Helix and strand contacts for a minibinder against an Actinocrinis RelE/ParE-family toxin

The target is a type II toxin-antitoxin system RelE/ParE family toxin from Actinocrinis, and the sequence below may be one domain of it. The binder is a 91-residue minibinder. Everything here about structure and binding is computed; no assay stands behind it.

Target: MTDDAAVLYELSWEPEAIEQLASLAKSYPEAAAGVVPAVHRLAAEPRPVDSTPLGGSGTYRRLQTGYIRVIYAISETTHTVRVVLVGRADQPR
Starting binder: MSRYRGRVLAVRERREGDETILRIVAEDADGERLVFTMRLPPEDLAYYEAEVRRRGYRPTPRAIGALIHKEAMADPDDADGEIDVSLEPLR

Predicted starting complex, target first:
């Protein structure tokens, strides 16, 4: 039991999240380009400092990358991260 | 009159075991449709019910969905602001 840094979570995307990313890539291609790498880092670090819990249990988290928000769910039972929502934050002007 | 700036249009609730499943249909500030599903175990449901009540609203599926959408999308300094003014069921 010497290799806890090697625990990788499998990534999956809800169909709606895929559609949302595609829409962002069309309208905001530079912002959208940062989303996939940020989500991919979750495989090794599902609770990075730039995400915060959503709700009371910590199952859902909000990852911020620029003005894009990603909502995802962590399952410790299956070691998965499931992306639920990809959206553009309401930014003050 | 307020413009649409990321509003929840509908929330459908069902139960699956001890989870409450909310399908949330929202619009972002650009009018783009955002549809997503939250699977809330009892702890998360209770959290959102309490938070909706703390803000002065009945903890209906619509109010909970609106709060979730706001917390997901709004900036931190806006997240404690008023949640969707149409917290009654959409017609």
């Amino acid at each position: 039991m010497t290799d806890d840094a090697a625990v990788l979570y499998e990534l999956s995307w809800e169909p709606e999240a895929i559609e949302q990313l595609a829409s962002l890539a069309k309208s905001y291609p530079e912002a959208a380009a940062g989303v996939v790498p940020a989500v991919h880092r979750l495989a090794a670090e599902p609770r990075p400092v730039d995400s915060t819990p959503l709700g009371g249990s910590g199952t859902y988290r909000r990852l911020q990358t620029g003005y894009i928000r990603v909502i995802y769910a962590i399952s410790e039972t299956t070691h998965t991260v499931r992306v639920v929502l990809v959206g553009r934050a309401d930014q003050p002007r | 009159m307020s413009r649409y700036r990321g509003r929840v249009l509908a929330v459908r609730e069902r139960r699956e075991g001890d989870e409450t499943i909310l399908r949330i249909v929202a619009e972002d500030a650009d009018g783009e449709r955002l549809v997503f599903t939250m699977r809330l175990p009892p702890e998360d449901l209770a959290y959102y019910e309490a938070e909706v009540r703390r803000r002065g609203y009945r903890p209906t599926p619509r109010a909970i969905g609106a709060l979730i959408h706001k917390e997901a999308m709004a900036d931190p300094d806006d997240a404690d602001g008023e949640i969707d003014v149409s917290l009654e069921p959409l017609r």

The site poses a mixed chemical problem. It is rich in arginine (R62, R69, R82, R88), which calls for acids or hydrogen-bonding partners. Between those charges lie greasy patches (L54, I71, V84, L85) and the ring of Y60, which call for nonpolar side chains. A small, flexible loop, G55-G56-S57, offers mostly backbone to bind.

The starting binder meets this with three elements. Strand 3 lays L34, F36 and M38 over Q20, V84, L85 and Y60. Helix 1 sets E43, D44, Y47 and Y48 against the glycine loop. The end of helix 2 and the loop after it bring E71, A72, M73, A74 and D75 to the target's R62, R69, I71, G87 and R88. Each variant below is compared with the parent sequence, meaning the best design so far.

1. M73W, near the end of helix 2. Put simply, this swap is predicted to make the binder stick to the target less tightly, so M73 stays. In the parent sequence M73 packs against the target's G87 and R88. W73 keeps those contacts, adds R69 and L85, and gains a backbone hydrogen bond to R69. The contact list therefore doesn't explain the loss; the indole may simply be too bulky here.

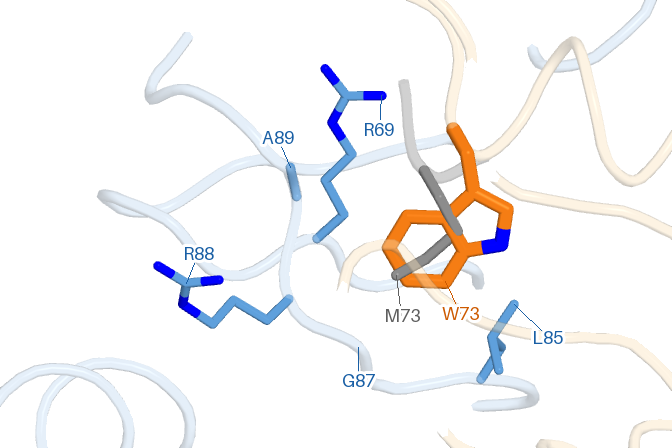
Binder swap M73W, with the old side chain in gray, the new one in orange and target residues R69, L85, G87, R88 and A89 in blue. Dashes in these pictures mark polar contacts in a single prediction; the text follows the consensus of the predictions, so the two can differ.

2. Y47A, on helix 1. Predicted binding is what is examined for this variant, and the result is rough parity with the parent sequence, which is kept. Y47 lies against G55 and G56 of the target; A47 touches only G56. Elsewhere, D44 picks up hydrogen bonds to T59 and the backbone of G58 while losing the one to the backbone of G56. Those shifts may offset the missing ring.

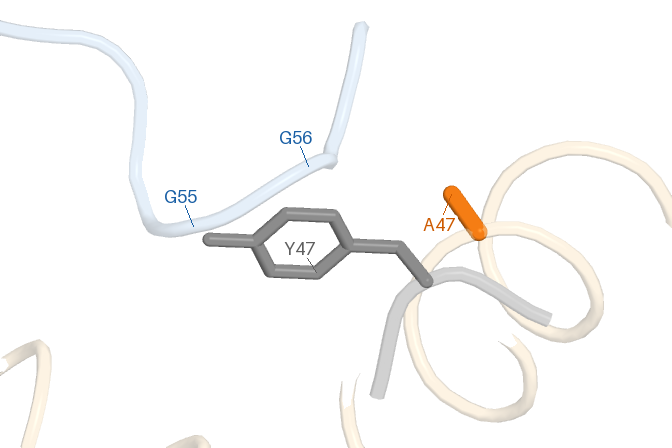
Binder swap Y47A beside target residues G55 and G56.

3. E71G, on helix 2. Following this swap, the complex is predicted to be about equally stable, and the parent sequence carries on. E71 reaches the target through its backbone, which hydrogen-bonds to R62, and G71 keeps that bond. The likely reading is that the glutamate side chain, which has no listed contact of its own, contributes little.

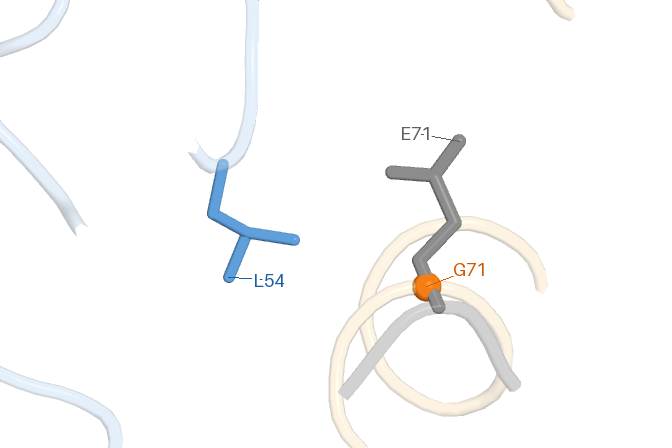
Binder swap E71G near target residue L54.

4. L34S + F36I, both on strand 3. In the modelling, this pair appears to compromise binding, and neither swap is kept. L34 packs on Q20 and L85, whereas S34 makes only marginal contact with them. F36 covers V84 and L85, while I36 keeps just L85. Losing nonpolar surface over a greasy patch probably hurts, but the pair can't say which position matters more.

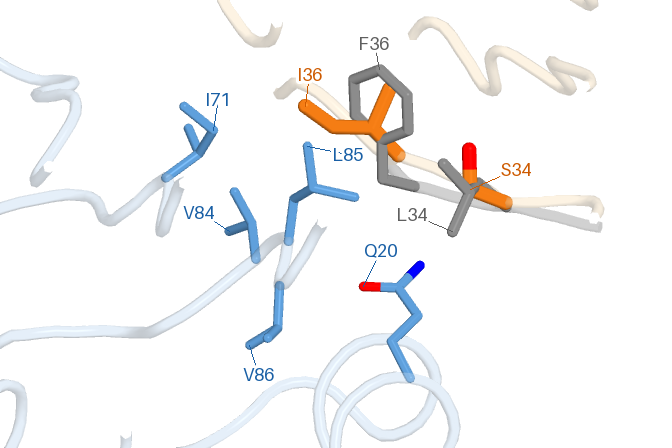
Binder swaps L34S and F36I around target residues Q20, I71, V84, L85 and V86.

5. M73T, back on helix 2. A change is made to the binder, and the predicted outcome for binding is a decline; M73 stays. T73 gives up the packing on G87 and R88, though its backbone now hydrogen-bonds to R69. The salt bridge from D75 to R69 and the hydrogen bond from D30 to Y28 also disappear. The shorter side chain probably covers too little of the target.

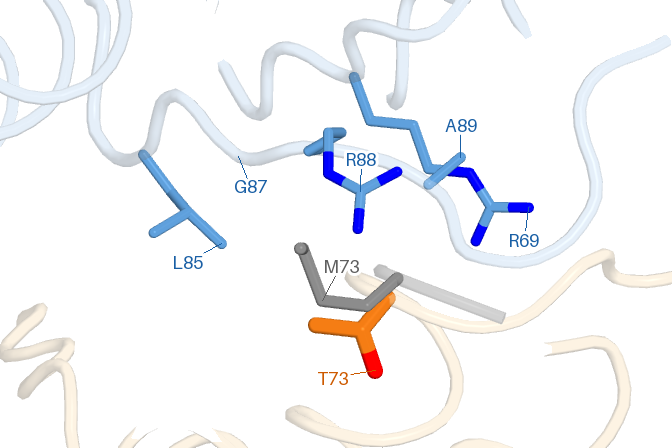
Binder swap M73T near target residues R69, L85, G87, R88 and A89.

6. E71I + D75N, on helix 2 and the loop after it. If this pair is introduced, the predicted verdict for binding is no clear change, so the parent sequence stands. I71 keeps the backbone hydrogen bond to R62 and adds packing on L54. N75, having no charge, replaces the salt bridge to R69 with a hydrogen bond. A gain at one position may be masking a cost at the other, but the pair can't show it.

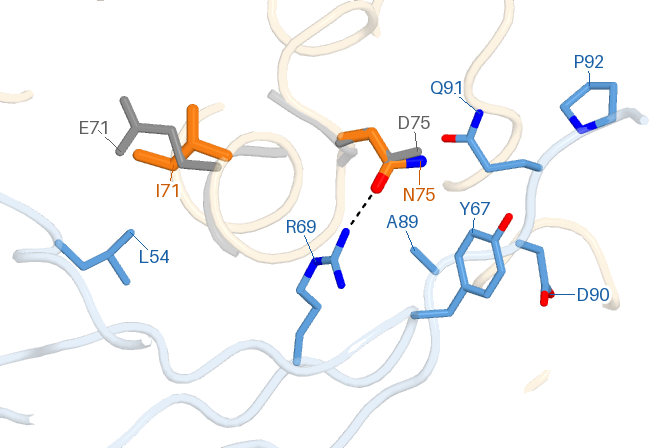
Binder swaps E71I and D75N near target residues L54, Y67, R69, A89, D90, Q91 and P92.

7. V35A, on strand 3. Put simply, this swap is predicted to make the binder stick about as well as before, and V35 stays. The contact here is a backbone hydrogen bond to the target's Q20, present with either residue. Trimming the side chain leaves that bond in place, which probably accounts for the result.

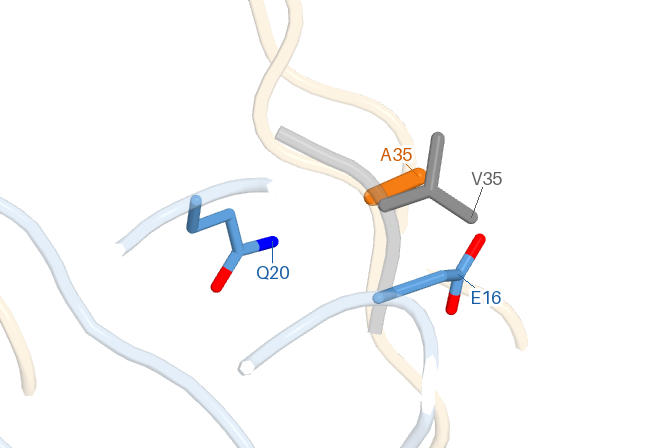
Binder swap V35A near target residues E16 and Q20.

8. F36L + M73W, one swap on strand 3 and one on helix 2. Predicted binding is examined for this variant, and the result is a large loss relative to the parent sequence, which is kept. L36 still packs on V84 but trades L85 for I71. W73 packs on R69, L85 and G87, no longer on R88. A74 loses its backbone hydrogen bond to R62, and E43 loses S57. M73W alone is also predicted to be a loss, though a smaller one, so F36L may add to the damage.

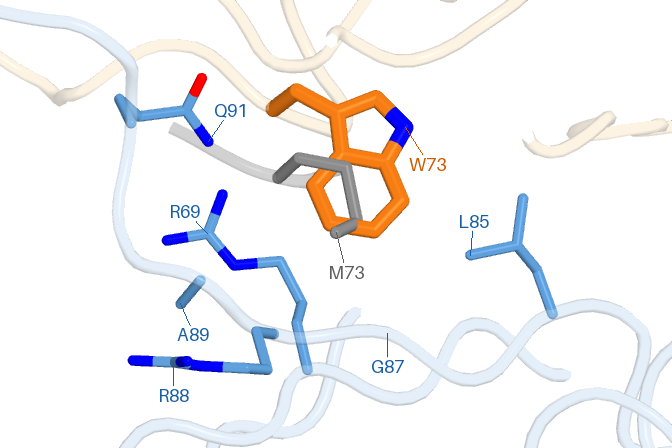
Binder swap M73W, from the variant that also carries F36L, near target residues R69, L85, G87, R88, A89 and Q91.

9. F36L + M38Q, two strand 3 swaps. Following this pair, the complex is predicted to be much less stable, so both originals stay. L36 still touches V84 and L85, and Q38 still packs on Y60. Around them, E43 loses S57, D44 loses its hydrogen bond to the backbone of G56, and M73 loses R88. Placing a polar amide against an aromatic ring may be part of the problem, but the two swaps are not separated.

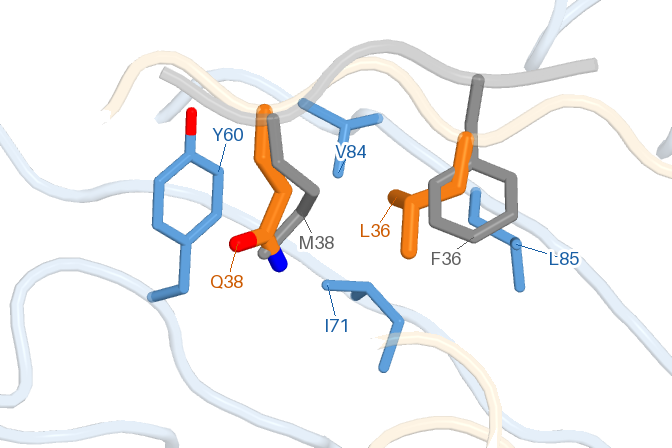
Binder swaps F36L and M38Q around target residues Y60, I71, V84 and L85.

10. Y48L + A72Q, on helix 1 and helix 2. In the modelling, this pair appears to compromise binding severely, and it is dropped. Y48 packs on G55 and hydrogen-bonds to its backbone; L48 has no lasting contact with the target. Q72 actually gains contacts, with R69 and L85 joining I71. The likelier culprit is the lost tyrosine, since leucine has no hydroxyl to hydrogen-bond with, but A72Q can't be cleared.

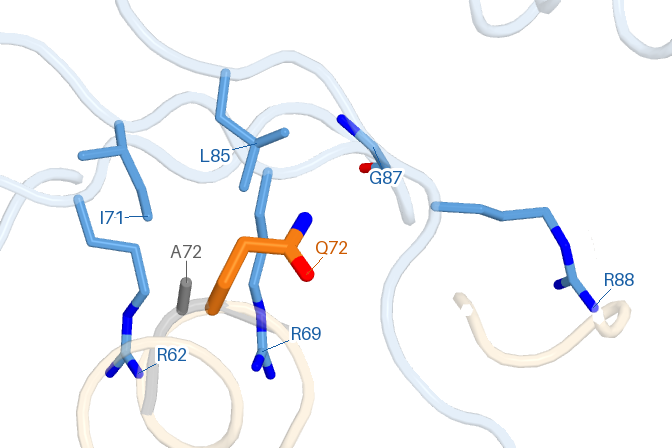
Binder swap A72Q, from the variant that also carries Y48L, near target residues R62, R69, I71, L85, G87 and R88.

11. R39N, on strand 3. A change is made to the binder, and the predicted outcome for binding is essentially no change; R39 is retained. The residue's listed contact is a backbone hydrogen bond to the target's Y60, and N39 makes it too. The arginine side chain therefore seems to do little for predicted binding.

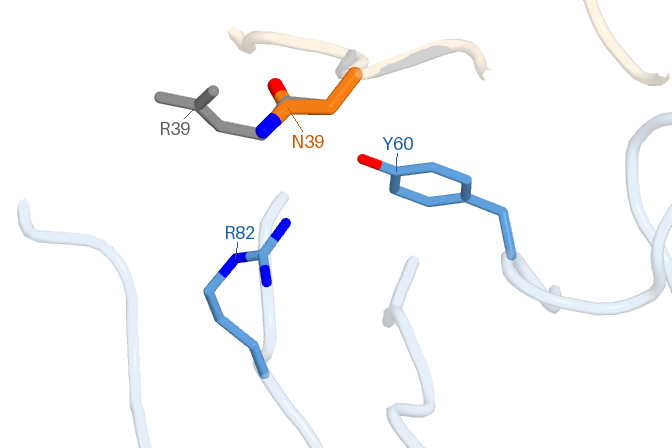
Binder swap R39N near target residues Y60 and R82.

12. M73S, on helix 2. If this swap is introduced, the predicted verdict for binding is impairment, and M73 remains. S73 gains a hydrogen bond to R69 and a backbone-to-backbone one with D90, but the packing on G87 and R88 goes, as does the salt bridge from D75 to R69. As with threonine, new polar contacts apparently don't repay the lost nonpolar reach.

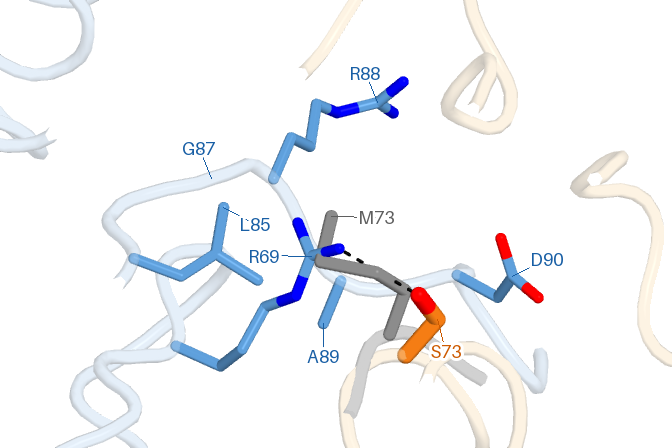
Binder swap M73S near target residues R69, L85, G87, R88, A89 and D90.

13. A29R + D30S, in a loop. Put simply, this pair is predicted to leave the binder holding the target about as tightly as before, and it isn't carried forward. D30 forms a salt bridge with R88 and a hydrogen bond to Y28; S30 has neither. R29, however, forms a salt bridge with D90, where A29 made only marginal contact. One charge pair may be standing in for the other.

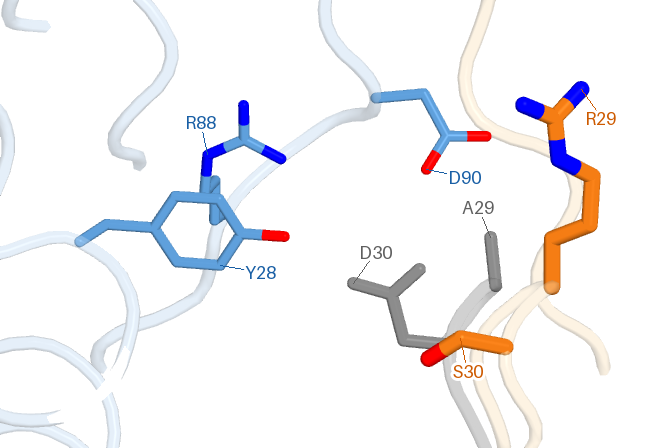
Binder swaps A29R and D30S near target residues Y28, R88 and D90.

14. E43S, on helix 1. Predicted binding is examined for this variant, and the result is near parity with the parent sequence, which stays. E43 packs on G56 and S57, while the smaller S43 only grazes S57. D44 also loses its packing on S57, and M73 gains some on R69. The glutamate's contact is probably a minor one.

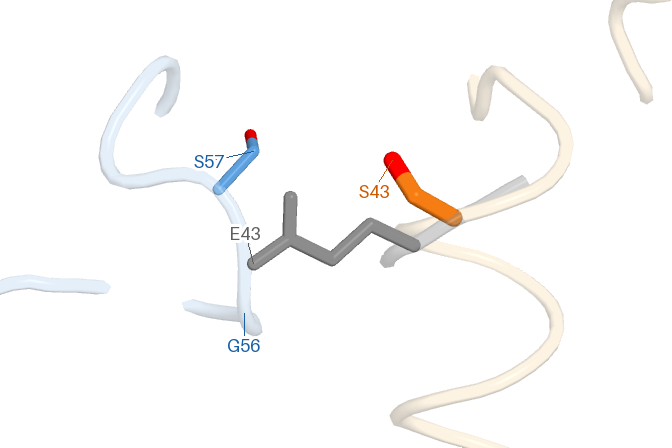
Binder swap E43S near target residues G56 and S57.

15. E71M, on helix 2. Following this swap, the complex is predicted to be more stable, and M71 joins the parent sequence. The backbone hydrogen bond to R62 is unchanged. What is new is the side chain, which packs on the target's L54, a contact E71 lacks. A long nonpolar chain against a leucine is a plausible source of the predicted gain.

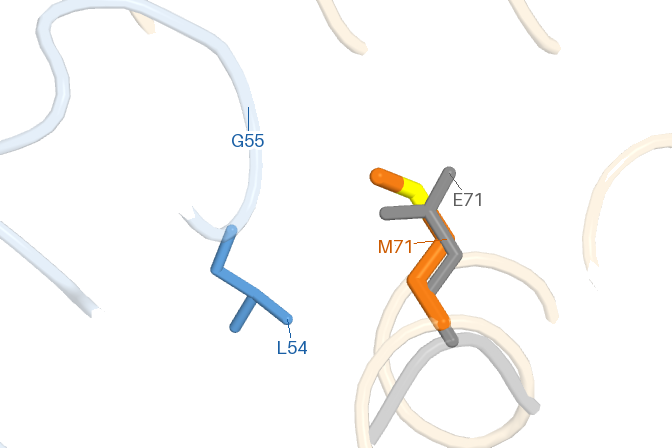
Binder swap E71M near target residues L54 and G55.

16. E32R, on strand 3 and tested with M71 in place. In the modelling, this swap appears to be roughly neutral, so E32 stays. E32 makes only slight contact with S23, whereas R32 hydrogen-bonds to both S23 and S27. These extra polar contacts bring no predicted benefit, perhaps because they merely replace hydrogen bonds to water.

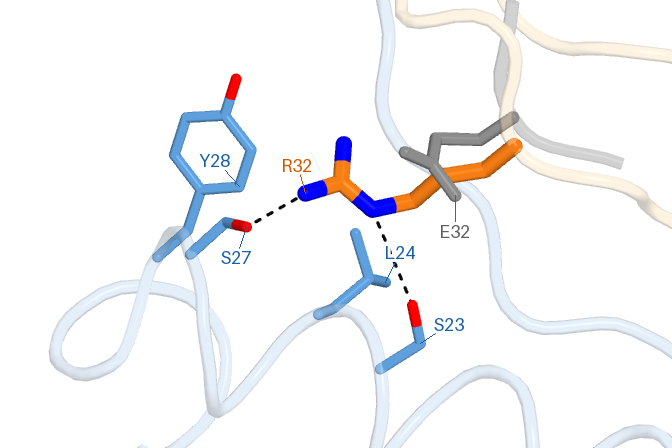
Binder swap E32R near target residues S23, L24, S27 and Y28.

17. R39Y + I68H, on strand 3 and helix 2. A change is made to the binder, and the predicted outcome for binding is a steep decline; neither swap is kept. Y39 retains the backbone hydrogen bond to Y60 and packs on Y60 and R82. H68 now packs on L54, where M71 sat, and M71 loses that contact. M38 also loses Y60. Displacing these methionines may be the cost, though the swaps can't be judged separately.

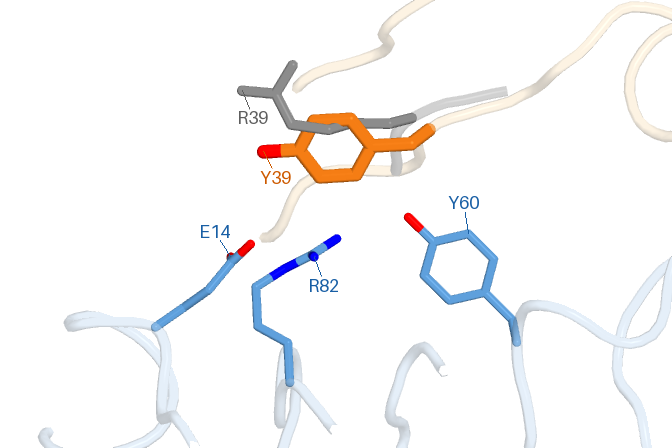
Binder swap R39Y, from the variant that also carries I68H, near target residues E14, Y60 and R82.

18. H69Y + P76D, on helix 2 and the loop after it. If this pair is introduced, the predicted verdict for binding is improvement, and both swaps are carried forward. H69 has no lasting contact, while Y69 packs on L85. P76 makes little contact with R62, while D76 forms a salt bridge with it. D75 loses its salt bridge to R69, and M73 shifts from R88 towards L85. Aromatic packing and an acid facing an arginine both suit the site, but the credit stays shared.

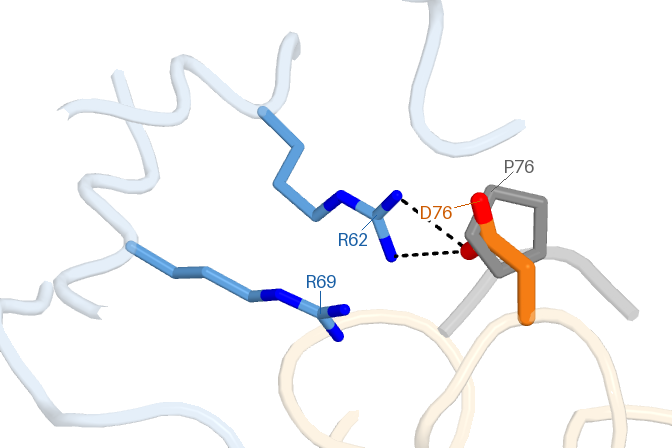
Binder swap P76D, from the variant that also carries H69Y, near target residues R62 and R69.

19. A29V, in the loop before strand 3. Put simply, this swap is predicted to make the binder stick about as tightly as before, and A29 stays. V29 packs on R88 and D90, which A29 only brushes. A small nonpolar group beside two charged residues probably has little to offer.

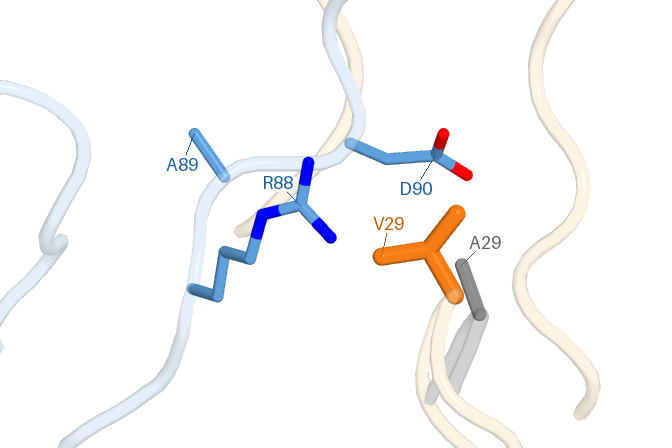
Binder swap A29V near target residues R88, A89 and D90.

The best predicted design is therefore the starting binder plus E71M, H69Y and P76D.

Final binder: MSRYRGRVLAVRERREGDETILRIVAEDADGERLVFTMRLPPEDLAYYEAEVRRRGYRPTPRAIGALIYKMAMADDDDADGEIDVSLEPLR

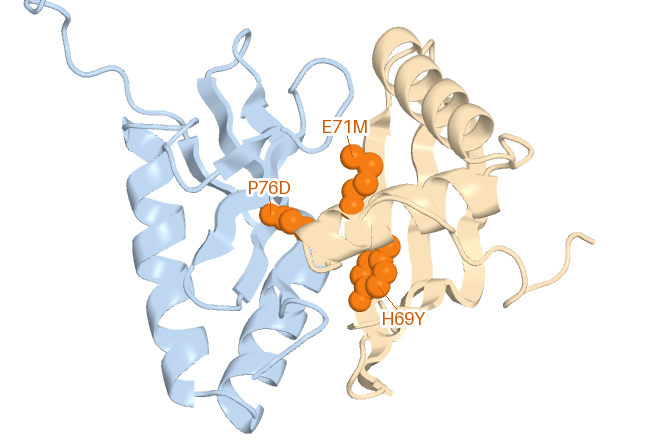
The whole final complex, with the target in pale blue, the binder in pale orange and the side chains that differ from the start as orange spheres.

What this target wants, as far as the predictions go, is nonpolar reach from helix 2 with acids placed near its arginines. Position 73 gives the clearest lesson: the predictions favor methionine over tryptophan, threonine and serine, each of which is a predicted loss on its own. At 71, methionine over L54 is favored, while glycine is merely tolerated. Tyrosine at 69 against L85 and aspartate at 76 facing R62 are favored as a pair.

On strand 3, the predictions favor keeping L34, F36 and M38 over Q20, L85 and Y60. Every variant that alters them is predicted to lose, though always in combination, so their separate weights are unknown. Y48 on helix 1 deserves the same caution, as does A72.

Positions 35 and 39 work mainly through their backbones, and V35A and R39N are tolerated in the predictions; R39Y is unresolved because it came with I68H. Positions 29, 32, 43 and 47 also look forgiving. What the predictions advise against is shortening M73, thinning the nonpolar cover on strand 3, or assuming that new contacts alone will bring tighter predicted binding.